# Side-chain swaps in a minibinder against an Oscillibacter ferredoxin

The target is a ferredoxin from Oscillibacter, a member of a family of iron–sulfur electron carriers.

Target sequence: MRHTSLAAPFLWDGANFFQNRRNAMNATVNESCIGCGLCAGNCPEVFSMGDDGFAHGGEVPDGMLDAAQSARDECPVSAISIG

Starting binder, 87 residues: SSMREVVKELIEEFREAVKEGNPVEKIDEVVKKLLEVVKSERYKTILKIFGENLKEFLESGIVKPEQAHIRIVILFEEIAEEEEAAS

Co-folded model of the target and the binder:
């Protein structure tokens, strides 16, 4: 039994639909990270320093792939993967 | 002495500081000594940022002294390897 949506008189499923990117990229930081902070300083849109003293990555926004890849290549211990 | 010998000595100096309970002050000392011999401007920048962050992590308790030692070993040995390959 579900209270389906007579209260939703539009085709607004489209708003969720427009955010579907087939080629979304994600950045991950593995256990080799030494917490230097270089990636978070150079590409804060993608990388941040956690409460654990390590860098963490996230989804790469449109237009940020080149910057995220540069941060990956600049990591002194090659701890960053993008895919 | 060679870069590898310098790095080995600095890693041991830091390990001794961990045992003595005073690793925060030792970070500045070992980073400064390594900066005097590193040639790569990229690694000089990395060393400076790393040193400042590691001190903050130790002072705040986010990183424990033994973990700080492991991070120093990893970075300093990477620098020695890359500087040797580049020469």
């Amino acid at each position: 039994m579900r209270h389906t949506s007579l209260a939703a008189p539009f085709l607004w499923d489209g708003a969720n639909f427009f955010q579907n990117r087939r080629n979304a990229m994600n950045a991950t930081v593995n256990e080799s990270c030494i917490g230097c902070g270089l990636c978070a300083g150079n590409c804060p849109e993608v990388f941040s320093m956690g409460d654990d003293g390590f860098a963490h990555g996230g989804e790469v926004p449109d237009g940020m792939l080149d910057a995220a890849q540069s941060a990956r290549d600049e990591c002194p211990v090659s701890a960053i993967s993008i895919g | 002495s060679s870069m590898r010998e310098v790095v080995k000595e600095l890693i041991e100096e830091f390990r001794e500081a961990v045992k003595e309970g005073n690793p925060v002050e030792k970070i500045d000392e070992v980073v400064k000594k390594l900066l005097e011999v590193v040639k790569s401007e990229r690694y000089k920048t990395i060393l400076k940022i790393f040193g400042e962050n590691l001190k903050e992590f130790l002072e705040s308790g986010i990183v424990k002294p033994e973990q700080a030692h492991i991070r120093i070993v990893i970075l300093f040995e990477e620098i020695a390897e890359e500087e040797e390959a580049a020469s």

The target's site consists largely of loops: Ile34 through Gly37, Asp51, Asp52, Pro76 and Val77. Helices contribute Leu38 and Glu74, and strands contribute Met49, Gly53 and Phe54.

All structures and binding changes here come from a computational model, not from measurement. Each mutant is built on and compared with the current lead, initially the starting binder.

## 1. R42L

Arg42, in the binder's helix 3, rests against target Glu74 and hydrogen-bonds to its backbone. The likely effect of R42L is that binding gets much stronger, and this mutant becomes the current lead.

Leucine keeps the contact with Glu74 but gives up the hydrogen bond. A compact nonpolar side chain may settle here more cheaply than a flexible, charged one that must shed water.

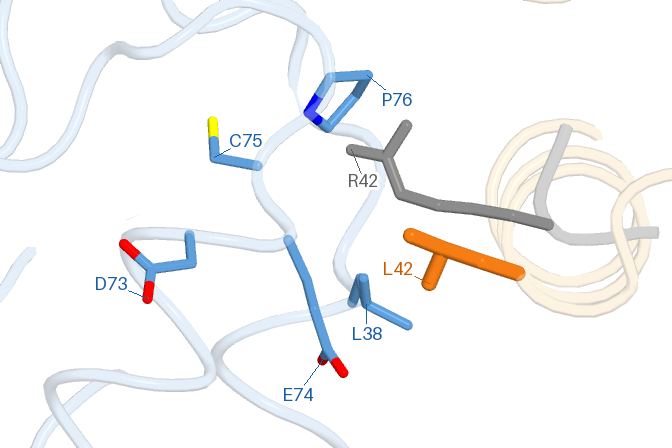
R42L near target Leu38, Glu74 and Pro76, with the old side chain gray, the new one orange and target residues blue. Throughout, dashed lines are the polar contacts of just the one model drawn; the discussion ignores those that don't recur across predictions.

## 2. F57D

Binder Phe57, in helix 3, lies against target Met49 and Gly53. The F57D mutant is predicted to bind far less strongly than the current lead.

Aspartate only grazes Gly53 and loses Met49. It probably leaves the surface beneath the ring uncovered, while bringing a charge close to a nonpolar patch.

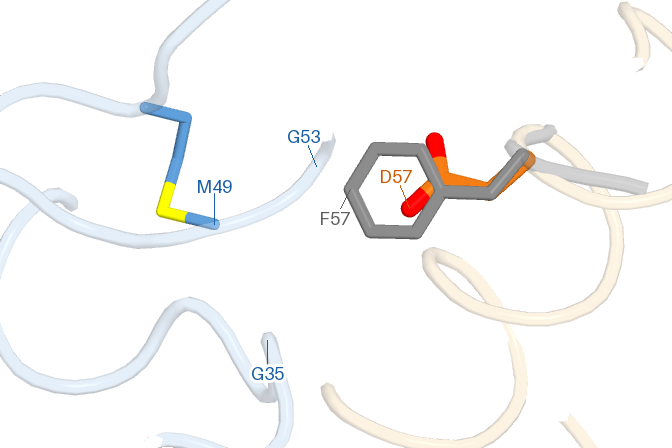
F57D with target Gly35, Met49 and Gly53.

## 3. E78L

Glu78, in the binder's helix 4, just brushes target Pro76. With E78L, the binder is likely on par with the current lead, and the swap is not kept.

Leucine makes fuller contact with the proline ring. The lack of a gain suggests that extra nonpolar contact at this margin is worth little.

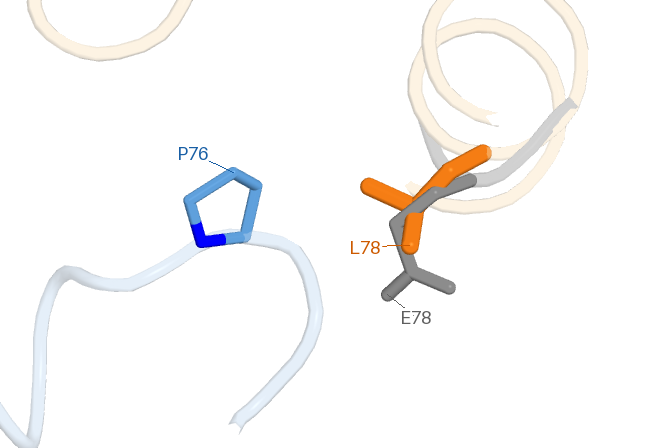
E78L beside target Pro76.

## 4. I46Q

Ile46, in the binder's helix 3, nestles among target Cys36, Leu38 and Pro76. Judged against the current lead, I46Q confers greatly diminished predicted binding.

The mutant cannot be placed reliably on the target, so its contacts are unknown. A polar amide plausibly finds too few hydrogen-bond partners among these nonpolar side chains.

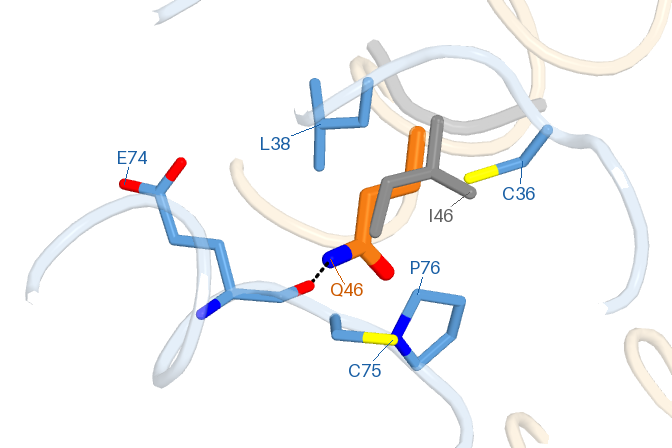
I46Q with target Cys36, Leu38 and Pro76.

## 5. F50A

Binder Phe50, one helical turn further on, covers target Ile34 and Cys36. The expected effect of F50A is much weaker binding.

No dependable bound arrangement emerges. Replacing the ring with a methyl group presumably leaves a hollow over the target loop.

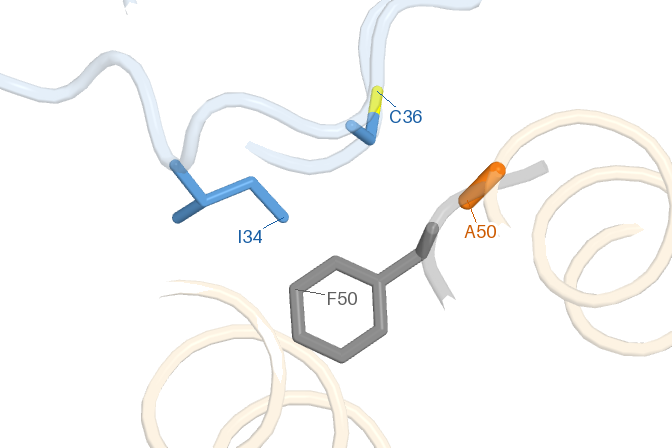
F50A with target Ile34 and Cys36.

## 6. L42I

Binder Leu42, introduced in the first mutant, sits against target Glu74. The L42I mutant is modelled as binding far less strongly than the current lead.

Isoleucine makes only glancing contact with Leu38 and Glu74. It matches leucine in size but branches nearer the backbone, which may keep its bulk away from the target. Nonpolar character alone appears insufficient.

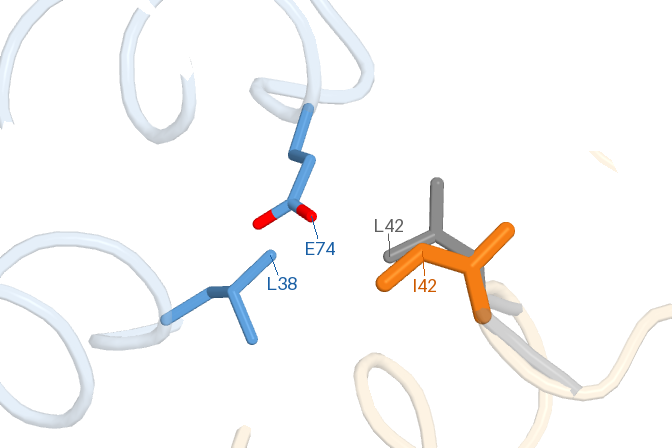
L42I with target Leu38 and Glu74.

## 7. R71L

Arg71, in the binder's helix 4, hydrogen-bonds to the backbones of target Ile34 and Gly53 and leans on Ile34 and Phe54. R71L likely makes a much poorer binder than the current lead.

The modelled complex is too uncertain to interpret. Leucine's side chain cannot donate hydrogen bonds, so the bridge between the two target segments is presumably lost.

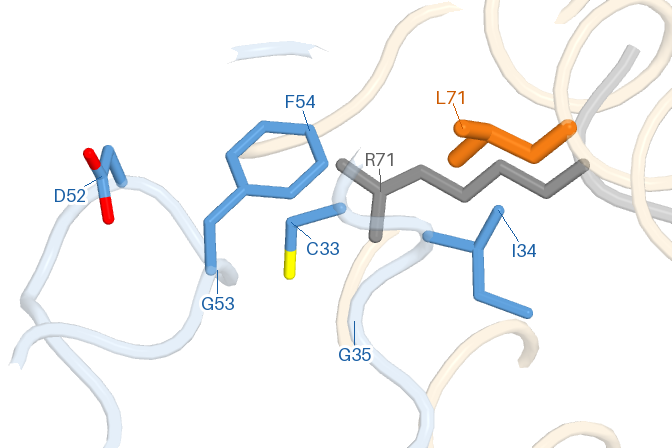
R71L with target Ile34, Gly53 and Phe54.

## 8. L75F

Binder Leu75, in helix 4, fits against target Ile34 and Pro76. Relative to the current lead, L75F sharply reduces predicted binding.

Where this mutant would sit is unclear. Phenylalanine remains nonpolar, but its larger, rigid ring may not fit the space that leucine occupies.

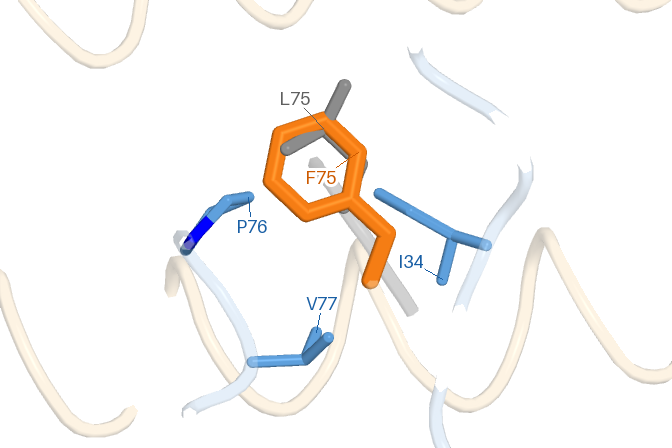
L75F with target Ile34, Pro76 and Val77.

## 9. I46W

Binder Ile46 occupies the patch formed by target Cys36, Leu38 and Pro76. The likely result of I46W is that binding becomes much weaker.

No trustworthy placement is found, and the indole is probably too bulky. Together with I46Q, this suggests that the patch selects for both modest size and nonpolar character.

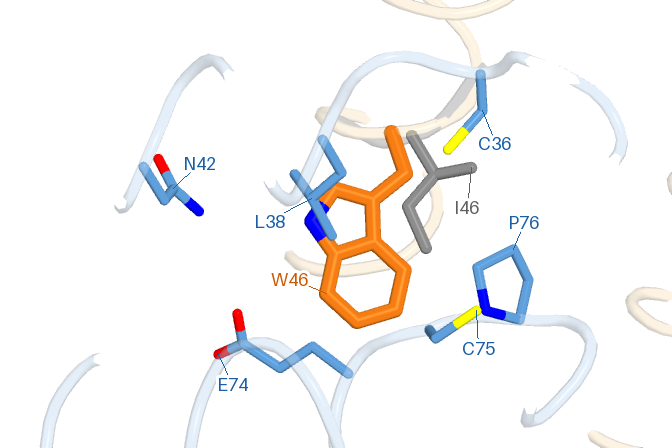
I46W laid onto the earlier design's pose, near target Cys36, Leu38 and Pro76.

## 10. L75H

Binder Leu75 touches the hydrocarbon side chains of target Ile34 and Pro76. The L75H mutant is expected to bind far less strongly than the current lead.

Its orientation on the target is unresolved. Histidine, like phenylalanine, substitutes a flat ring for a branched chain, and its polar nitrogens may add to the mismatch.

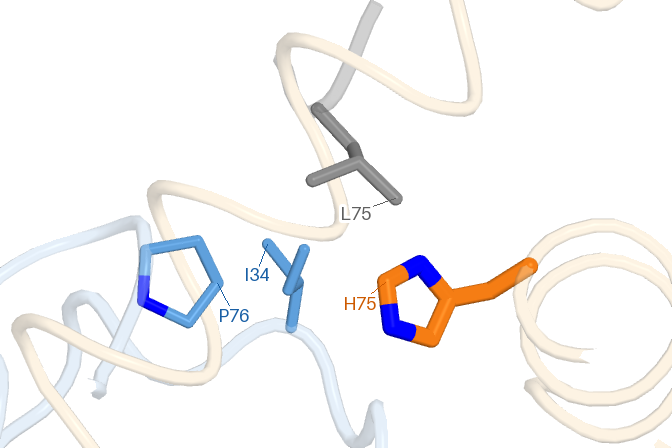
L75H laid onto the earlier design's pose, beside target Ile34 and Pro76.

## 11. F50Y

The ring of binder Phe50 lies over target Ile34 and Cys36. F50Y likely yields a far poorer binder than the current lead.

The model offers no reliable complex. Tyrosine adds only a hydroxyl, which may crowd the loop or be buried without a partner. Taken with F50A, this points to a closely fitted space.

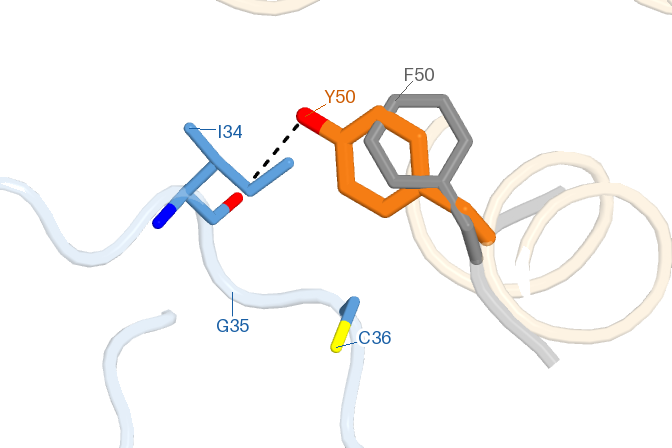
F50Y with target Ile34, Gly35 and Cys36.

## 12. I79T

Ile79, in the binder's helix 4, has no persistent contact with the target. Against the current lead, I79T confers much lower computed binding.

The bound arrangement becomes uncertain, and interface contacts do not explain the result. One possibility is that isoleucine supports the binder's own helical packing, which the smaller, polar threonine would loosen.

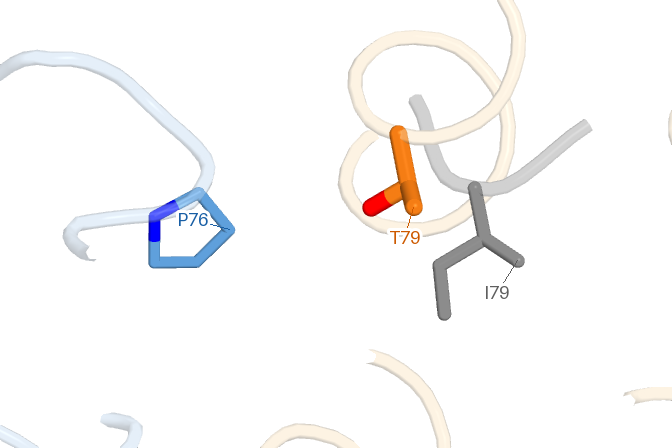
I79T laid onto the earlier design's pose, with target Pro76.

## 13. I49M

Binder Ile49, in helix 3, contacts target Gly37 and Leu38. The predicted effect of I49M is that binding gets stronger, and the mutant, which retains Leu42, becomes the current lead.

Methionine meets the same residues, while binder Asn53 gains a hydrogen bond to the backbone of target Gly35. The unbranched, pliable side chain may let the helix seat more favorably on the loop.

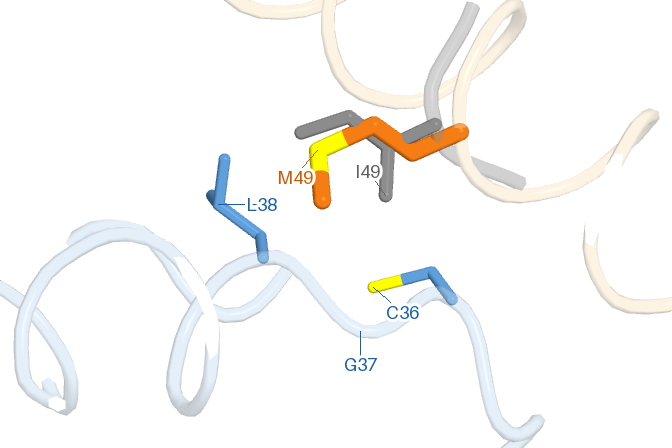
I49M with target Cys36, Gly37 and Leu38.

## 14. R71S

Binder Arg71 links the backbones of target Ile34 and Gly53 and also touches Phe54. The R71S mutant is computed to bind far less strongly than the current lead.

Its position on the target is in doubt. Serine can form hydrogen bonds but is probably too short to span this gap. With R71L, this implies a need for both reach and donor groups.

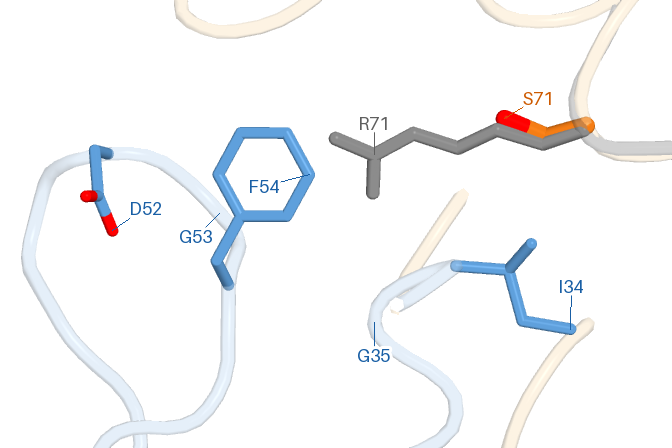
R71S laid onto the earlier design's pose, near target Ile34, Gly53 and Phe54.

## 15. L42R

Binder Leu42 abuts target Glu74, and L42R restores the starting residue, now alongside Met49. The mutant is likely a much poorer binder than the current lead.

Arginine again touches Glu74 and hydrogen-bonds to its backbone, with no salt bridge evident. The result mirrors the first mutant and suggests that this bond does not repay the cost of confining a charged side chain.

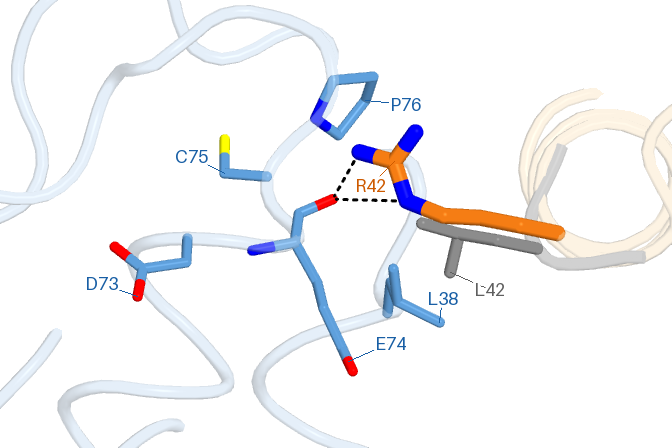
L42R with target Leu38, Asp73 and Glu74.

## 16. M49H

The binder's Met49 lies along target Gly37 and Leu38. Judged against the current lead, M49H confers diminished predicted binding.

Histidine only skims Cys36, Gly37 and Leu38. Its stiff, polar ring probably follows this surface less closely than methionine does.

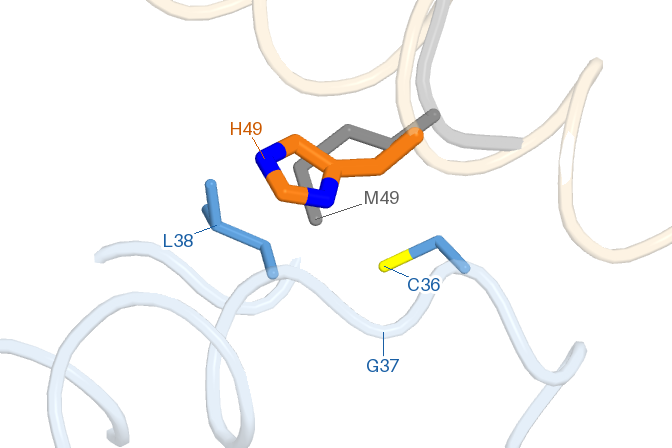
M49H with target Cys36, Gly37 and Leu38.

## 17. L42K

Binder Leu42 makes a nonpolar contact with target Glu74. The likely effect of L42K is that binding gets weaker.

Lysine rests on Glu74 and hydrogen-bonds to its backbone, and binder Ile74 gains contact with target Val77. These additions apparently do not offset the cost of a flexible, charged residue, although the predicted loss is smaller than with arginine.

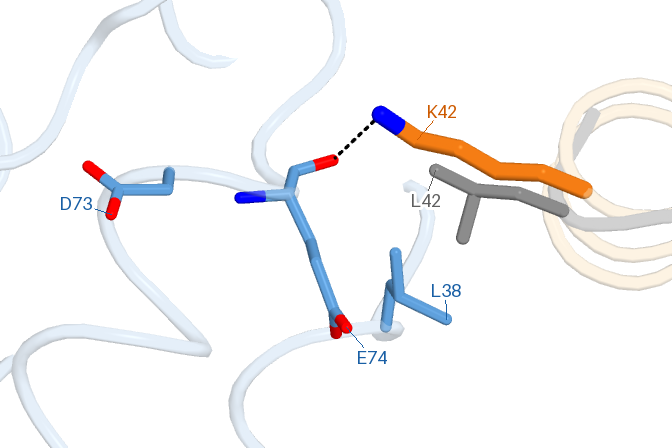
L42K with target Leu38, Asp73 and Glu74.

## What the target wants from a binder

The best design overall is R42L+I49M. It is predicted to bind far more strongly than the starting binder, and its interface is modelled with confidence.

Final sequence: SSMREVVKELIEEFREAVKEGNPVEKIDEVVKKLLEVVKSELYKTILKMFGENLKEFLESGIVKPEQAHIRIVILFEEIAEEEEAAS

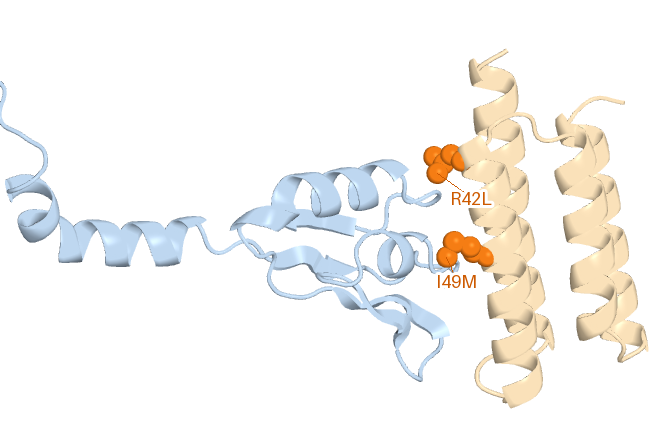
The whole final complex, with the target pale blue, the binder pale orange and the side chains changed by R42L+I49M as orange spheres.

The predictions favor closely fitted nonpolar side chains around the target's Ile34–Leu38 segment and Pro76. On the binder's helix 3, these are a medium aliphatic residue at 46, flexible methionine at 49 and phenylalanine at 50, flanked by Leu42 against target Glu74 and Phe57 over target Gly35 and Gly53. Helix 4 supplies Leu75 against target Ile34 and Pro76.

The modelled hydrogen bonds go to the target's backbone. Binder Arg71 needs its length and donors to reach Ile34 and Gly53, while Asn53 engages Gly35 and Cys36. Asn53 is not varied here, nor are binder Ile74, against target Ile34, and loop residue Ile62, against target Asp51 and Asp52, so their preferences remain untested.

The predictions disfavor rings at binder positions 46 and 75, polar replacements at 46, 49 and 57, and either shrinking Phe50 or adding a hydroxyl to it. At 42, they favor leucine over isoleucine and over basic residues, despite the acidic neighbor. They also favor keeping Ile79, although it makes no lasting target contact, and show no benefit from leucine at 78.